The target was a glyoxalase from Desulfobacteraceae, possibly a single domain of the protein.

Target sequence: MPDKKIITTNMILYCRNWKKTVQFYRDILRFPIRFSSDWFYEFSLNESSRLSIADENRSSIKAPLCKGLTITMQVEDIDATWSDFSGMQLNPTPIQSHPWHAKVFYIVDPEGHRLEIWQETKEYHTK

Starting minibinder: GRREFVADLDGFRITITVDRDPEEGPNWVRVRIIIEDADGTESPPLLLSADLSADVDLHFSVDDSDGDRYFFRARLRELRN

In silico complex, binder last:
Amino acid sequence: MPDKKIITTNMILYCRNWKKTVQFYRDILRFPIRFSSDWFYEFSLNESSRLSIADENRSSIKAPLCKGLTITMQVEDIDATWSDFSGMQLNPTPIQSHPWHAKVFYIVDPEGHRLEIWQETKEYHTK
Amino acid sequence: GRREFVADLDGFRITITVDRDPEEGPNWVRVRIIIEDADGTESPPLLLSADLSADVDLHFSVDDSDGDRYFFRARLRELRN
């Protein structure tokens, strides 16, 4: 009996400013490329999660303007990530702690998507 | 409150959980998407937040172990009466 098993999931963003947005993820953030074409780049976030950037102008899909969209990414070391992003002049927001045991900061991509970077702050795992 | 939407598509079960996030703004929600295969194995969650003052289209895909790719679209909107 063939059973389909999930290997990866992929969030797909249709972008008006595709070239600049691809350059942001590919050249500045340096996410590994899983697949690329003249209208679609798929980046690896980890072994099972992907983020893809598609050219809205070359697709039949017309996405709403992205002002209200935030993509959430969990990291192992938010302080190191913040320091790296600050050194890349990405203007990350200050790290904030939340009562639900998370530290969070934000950057913005060229399309206007907000990227929420967070780390879980479980005390039983920190020593 | 939390709202949950479930759909069965192409042999996957897609669960979208939507929680209001009033600290971000009156129309902001946090969205969690989990895709479950026929064996009950869950994907890592797709996590995002969105401002539902306008319609929001979410596009996502799944690769399976056979190398097939499945594309999904979810449209989120706030209903008013």

All structures and outcomes here were computed by a predictive model, and none was tested experimentally.

The first mutant combined L47V and L48Y in binder strand 4. Predicted affinity rose, and it became the baseline. V47 lost the backbone hydrogen bond that leucine had made with target T72 and only grazed the target. Y48 kept the contact with target M11 and also reached target L69, so the larger ring may have covered more of this hydrophobic patch.

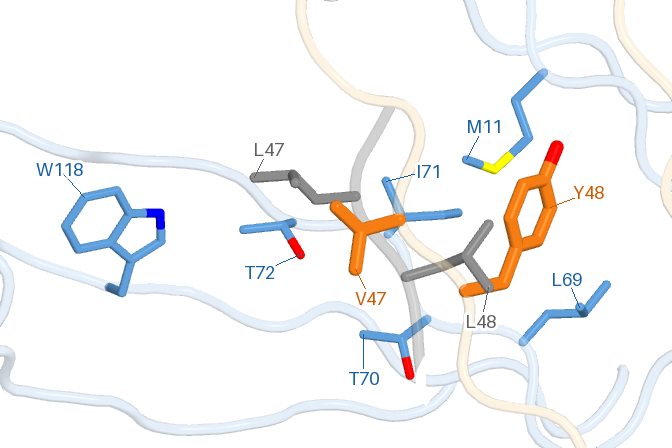
L48Y and L47V near target M11, L69 and T72, with old side chains gray, new ones orange and target residues blue. Here and below, any dashes link polar atoms that lie close in one sampled model; the text counts only contacts that most of the models share.

H59Y with S65L was expected to help, and both replacements were carried forward. Y59 kept the backbone bond to target I12 and traded side-chain contact with that residue for target P64 and C66, while still touching Y14 and I61. Binder L65 lost serine's hydrogen bond to target K5 but kept the backbone pairing. Nearby, binder D57 gained a backbone bond to target L65. The tyrosine's reach toward this target loop was a plausible source of the gain.

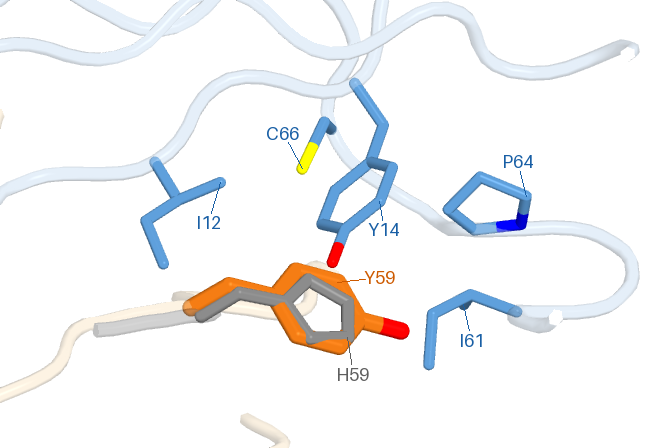
H59Y among target I12, Y14, I61, P64 and C66.

With S49M and A50L, predicted affinity fell, and the baseline stood. M49 made the same contacts with target T70 as serine had. L50 settled against target L69, but binder L58 lost its contact there and binder D57 came away from target L65. The bulkier residue at 50 may have displaced its neighbours.

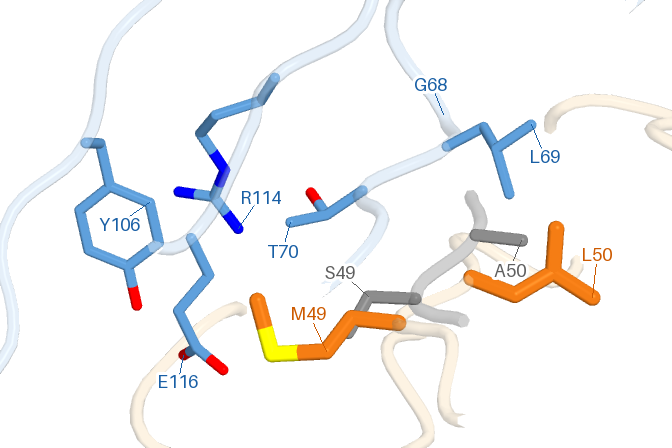
S49M and A50L near target G68, L69 and T70.

Pairing E24M with A50L was predicted to be damaging. Methionine exchanged a salt bridge to target R114 for nonpolar contact with target Y106 and R114. L50 only brushed the target, and binder D57 and L58 again lost their contacts. The pair was dropped, with both the missing charge and the bulk at 50 as possible causes.

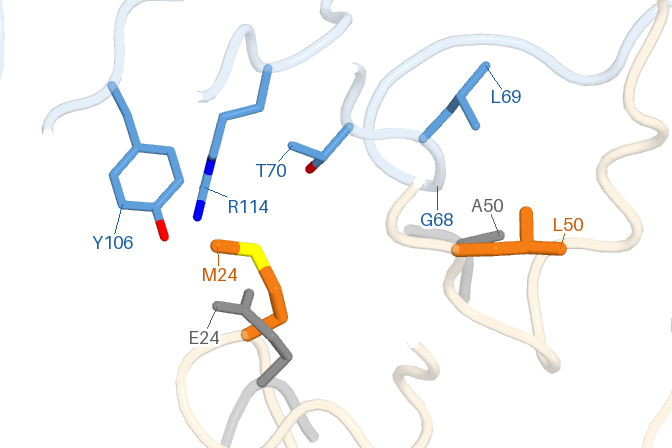
E24M and A50L with target G68, L69, Y106 and R114.

F12Q, R30M and D55S together were expected to hurt badly, and the binder could no longer be placed reliably. In the baseline, F12 lay against target K4 and I6, R30 formed a salt bridge with target E116, and D55 hardly met the target. Losing the aromatic cover, the charge pair or both could explain the result.

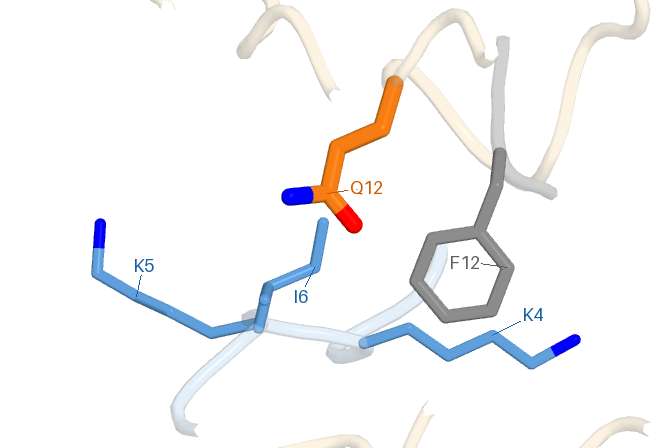
F12Q, laid onto the baseline's pose, beside target K4, K5 and I6.

Restoring two starting residues through V47L and Y59H lowered predicted affinity. L47 regained its backbone bond to target T72, but H59 fell short of target P64 and C66, and binder D57 lost its pairing with target L65. This supported a role for the tyrosine, although the two replacements were not separated.

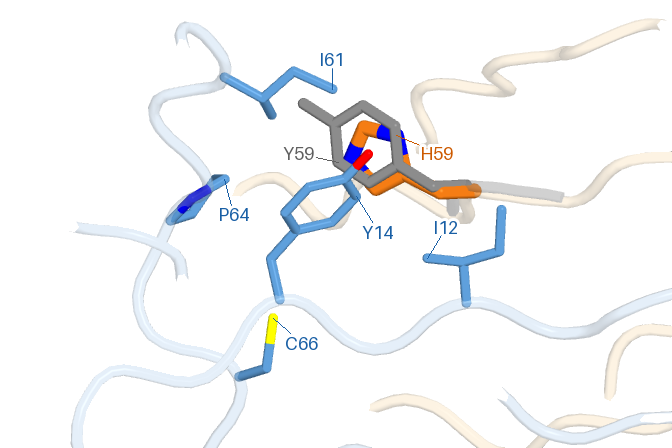
Y59H with target I12, Y14, I61, P64 and C66.

A mutant carrying T15V, Y48L and E78D was predicted to be very damaging. Binder positions 15 and 78 had no lasting target contact before or after. L48 still touched target M11 but not I71, which the tyrosine reached in this baseline. The smaller side chain was the likeliest cause at the interface, though effects on the binder's own fold could not be excluded.

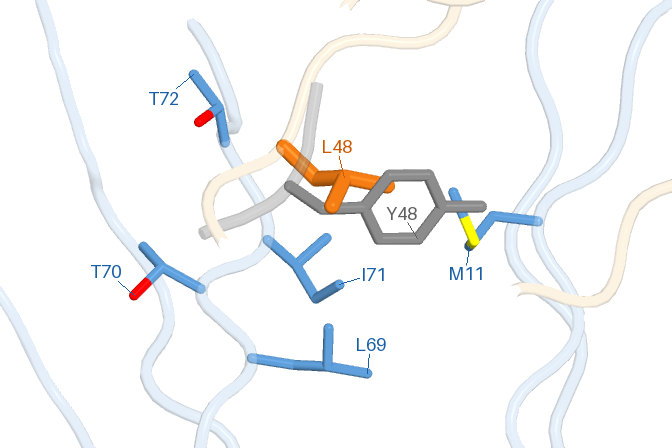
Y48L near target M11, L69 and I71.

V47A, L65M and R75I sent predicted affinity sharply down. A47 still touched target T72, and M65 kept its backbone bond while its side chain moved from target I7 to K5. I75 lost arginine's faint contact with target L65, and binder D57 detached from the same residue. These modest shifts did not clearly account for so large a fall.

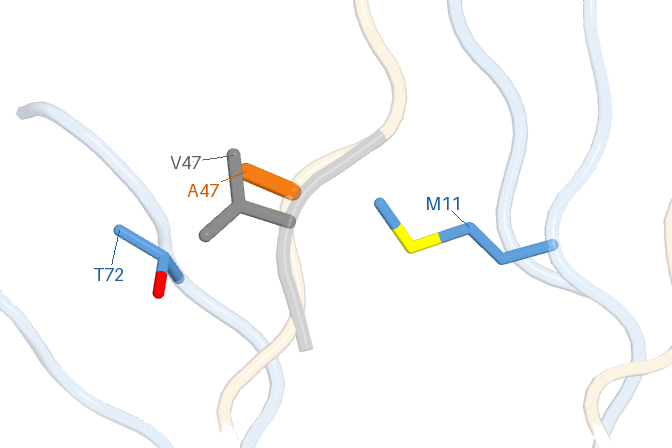
V47A beside target M11 and T72.

The combination of S49M, L65S and D66N was predicted to be advantageous and became the new baseline. M49 kept serine's contacts with target T70, so its earlier poor showing may have owed more to A50L. Binder S65 recovered its side-chain hydrogen bond to the backbone of target K5. N66 only skimmed target P2 and K4, but it removed a negative charge near target D3. Binder V62 and Y70 also regained a contact with target I6 and a hydrogen bond to target K4, respectively, suggesting a better fit around the target's N-terminal segment.

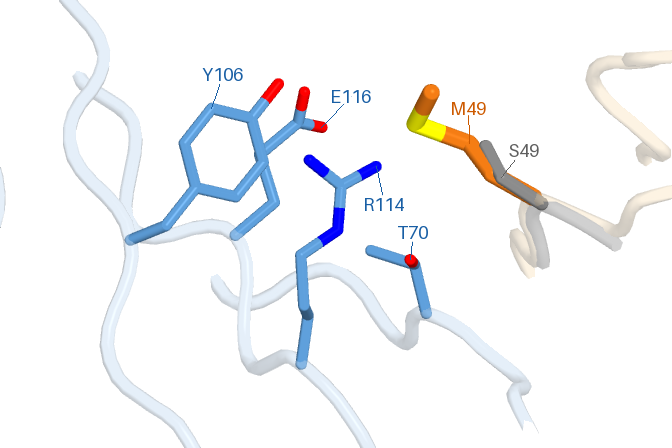
S49M with target T70, Y106, R114 and E116.

E36I with A50Q was expected to hurt severely. Both positions were marginal to the interface before and after, yet binder V47 lost target T72 and binder Y48 lost target M11 and I71. New hydrogen bonds from binder E23 and E24 to target H98 and Y106 did not compensate. A larger residue at 50 may again have disturbed the seating of the neighbouring side chains.

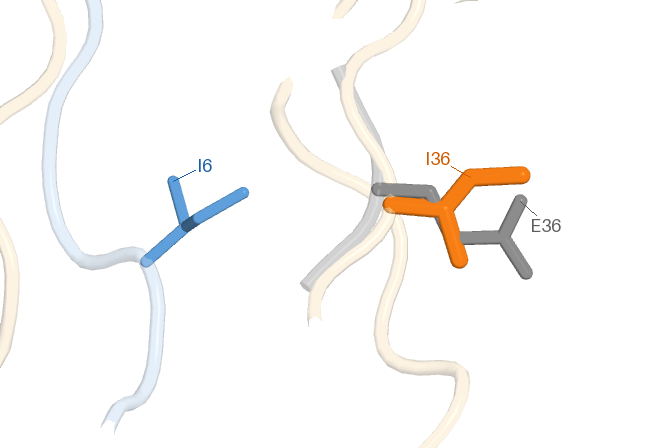
E36I beside target I6.

W28A and N66Y were predicted to be tolerated, with no clear gain, so the baseline was kept. The tryptophan had only grazed target G68, T70 and R114, and alanine made no lasting contact. Y66 hydrogen-bonded to the backbone of target P2 and rested on target K4, while binder D37 lost its bond to target I6. Gains and losses may have cancelled.

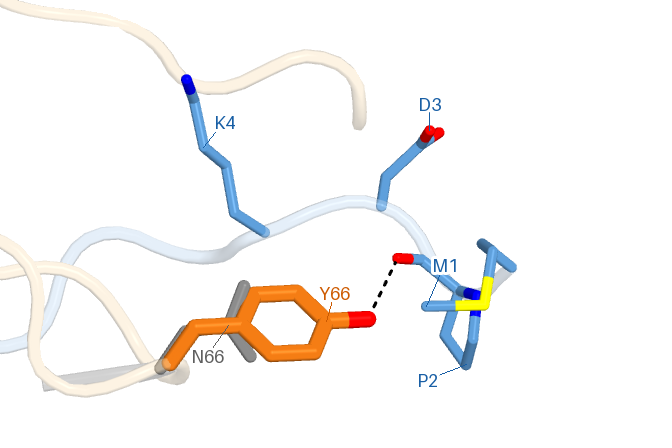
N66Y near target M1, P2, D3 and K4.

Predicted affinity dropped steeply for F12R, L58Q and R75N, and no dependable complex was obtained. The mutant put a positive charge where F12 had covered target K4 and I6, and a polar amide where L58 had touched target L69. Both seemed poor matches for those neighbours. R75 had made only a glancing contact.

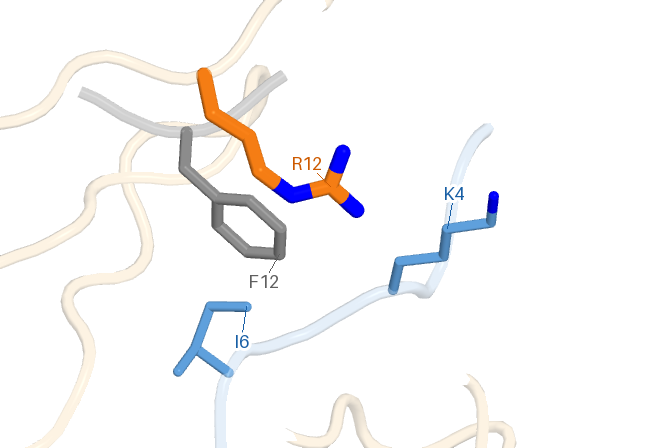
F12R beside target K4 and I6.

D37S, L46A and D63P were also predicted to be highly damaging, leaving the binding mode uncertain. D37 had hydrogen-bonded to the backbone of target I6, and L46 had covered target T9 and M11. D63 had paired with the backbone of target I7 and T8. Proline lacks the amide hydrogen used in strand pairing, which made it a strong suspect, although the two shortened side chains could also have contributed.

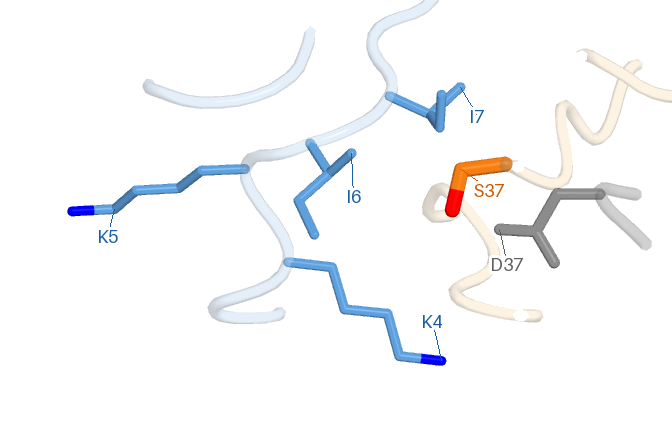
D37S with target K4, K5, I6 and I7.

The aromatic replacements S43Y, D55F and R69Y were expected to hurt greatly, and the model found no convincing placement. S43 had sat against target I6, where a ring might not fit, and D55 had been peripheral. Tyrosine at 69 could not reproduce arginine's salt bridge with target E42.

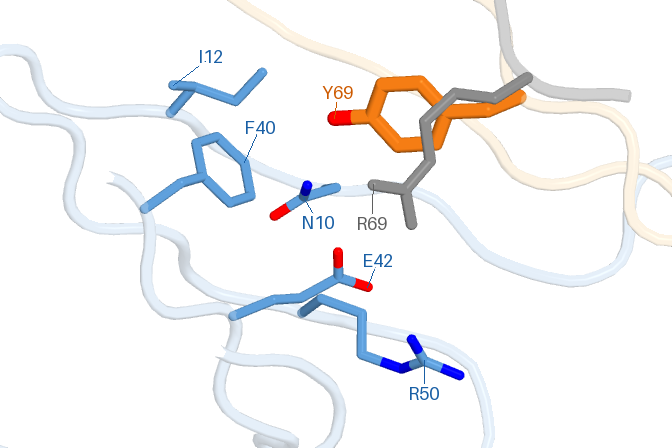
R69Y, laid onto the baseline's pose, near target N10, E42 and R50.

L58W with R69D brought a large fall in predicted affinity. Neither new residue kept a steady hold on the target, so the contact with target L69 and the salt bridge with target E42 both disappeared. Binder D57 also lost target L65. Tryptophan may have been too large for the leucine's site, and aspartate brought no visible benefit from the nearby target R50.

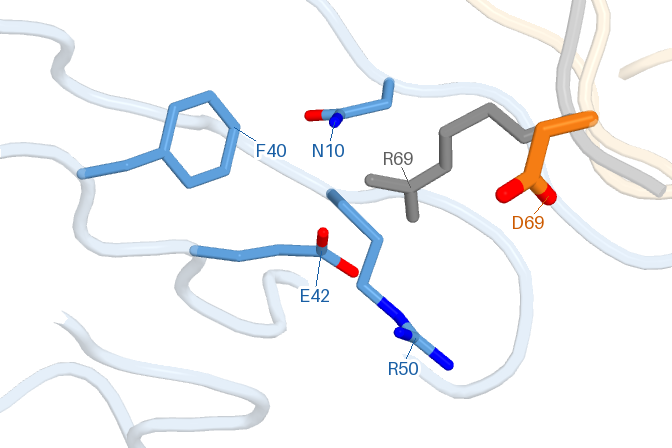
R69D with target N10, F40, E42 and R50.

For D57Y and D63N, predicted affinity fell. N63 preserved the hydrogen bonds to target I7 and T8 and removed a like-charge approach to target E42, which looked harmless. Y57 touched target P64 but lost the backbone bond to target L65, and binder Y59 lost its own contact with P64. The new ring may have competed with Y59 for that proline.

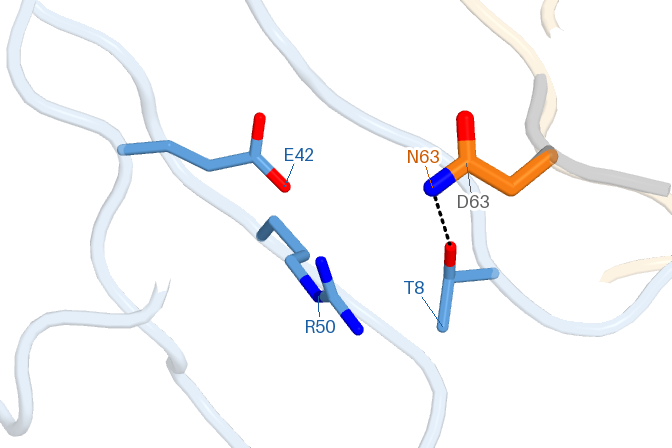
D63N near target T8, E42 and R50.

I35V and R75V were predicted to be strongly damaging. V35 still touched target I6, and V75 lost only a faint contact. However, binder Y48, D57 and L58 lost interactions with target I71, L65 and L69, respectively. The direct contacts explained little, though R75 may have supported the binder surface facing that target loop.

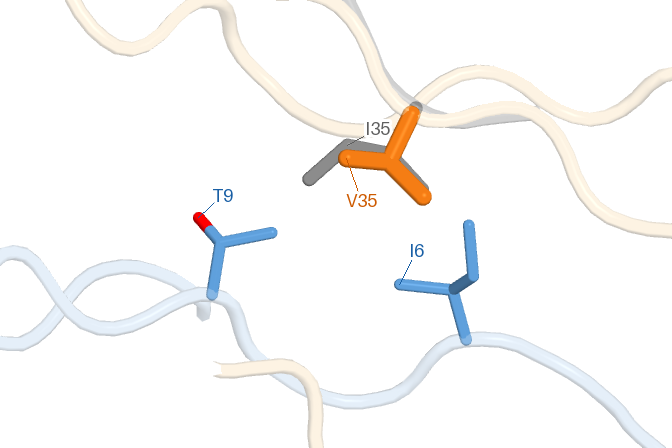
I35V beside target I6 and T9.

E36S, D37E and F71V left predicted affinity about level and were not adopted. Position 36 stayed peripheral. The longer E37 kept the hydrogen bond to the backbone of target I6 and added a salt bridge with target K5, while V71 gave up most of phenylalanine's contact with target I12. A better charge pair may have offset the poorer hydrophobic cover.

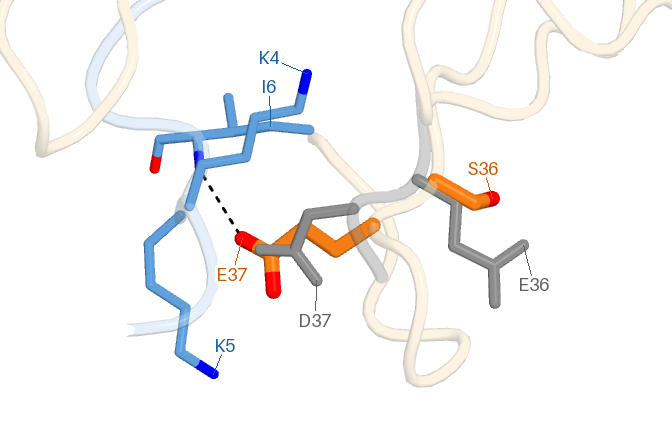
D37E and E36S with target K4, K5 and I6.

M49S with F60L was expected to hurt, and the baseline stayed. Serine made the same contacts with target T70 as methionine, and position 60 only brushed target N10 and I12 with either residue. Further off, binder D57 lost target L65 and binder Y59 lost target P64. The replaced residues' own contacts did not explain the decline.

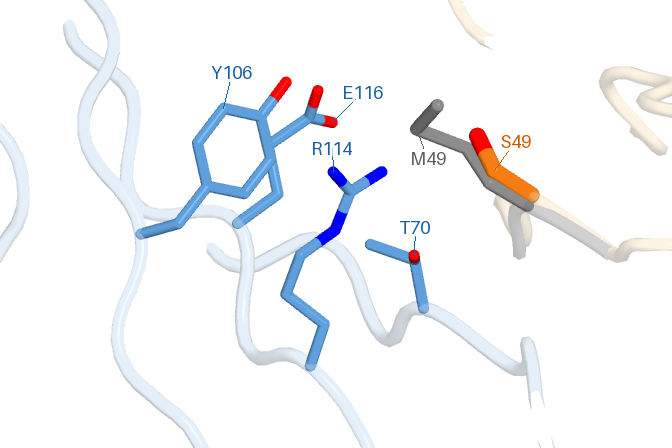
M49S with target T70, Y106, R114 and E116.

The best design overall was the mutant that introduced S49M, L65S and D66N. It differed from the start by L47V, L48Y, S49M, H59Y and D66N, and its predicted affinity was much higher, with a confidently modelled interface.

Final sequence: GRREFVADLDGFRITITVDRDPEEGPNWVRVRIIIEDADGTESPPLVYMADLSADVDLYFSVDDSNGDRYFFRARLRELRN

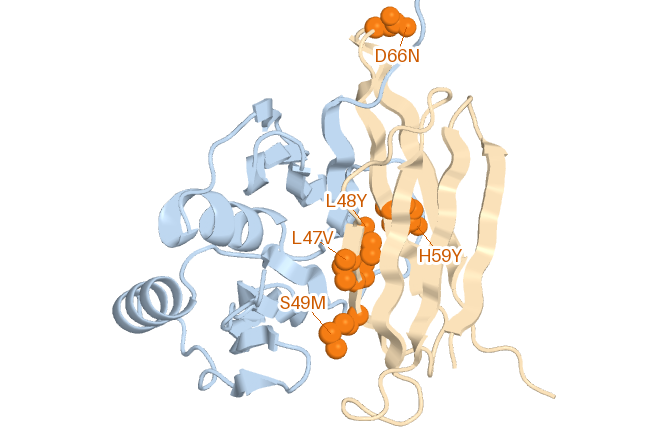
The final complex, with the target pale blue, the binder pale orange and side chains that differ from the start as orange spheres.

The predictions favored a binder that paired its strands with the target's backbone. Binder Y59, S61, D63 and S65 ran along target I12 to K5, binder M49 paired with target T70, and binder D57 paired with target L65. That last bond was missing from many of the poorer mutants.

Among side chains, the predictions favored tyrosine at binder 48 over target M11 and I71, tyrosine at 59 reaching target P64 and C66, and leucine at 58 against target L69. Hydrophobic residues at binder 12, 35 and 62 surrounded target I6, with L46 covering target M11. The best design also kept serine at 65, an acid at 37, and salt bridges from binder E24, R30 and R69 to target R114, E116 and E42.

The changes to avoid, on these predictions, were larger residues at binder 50, aromatic bulk at 57 or 58, polar residues at 12, proline in the pairing strand, and loss of R69 or R75. Every mutant changed several positions at once, so each of these preferences remained an inference.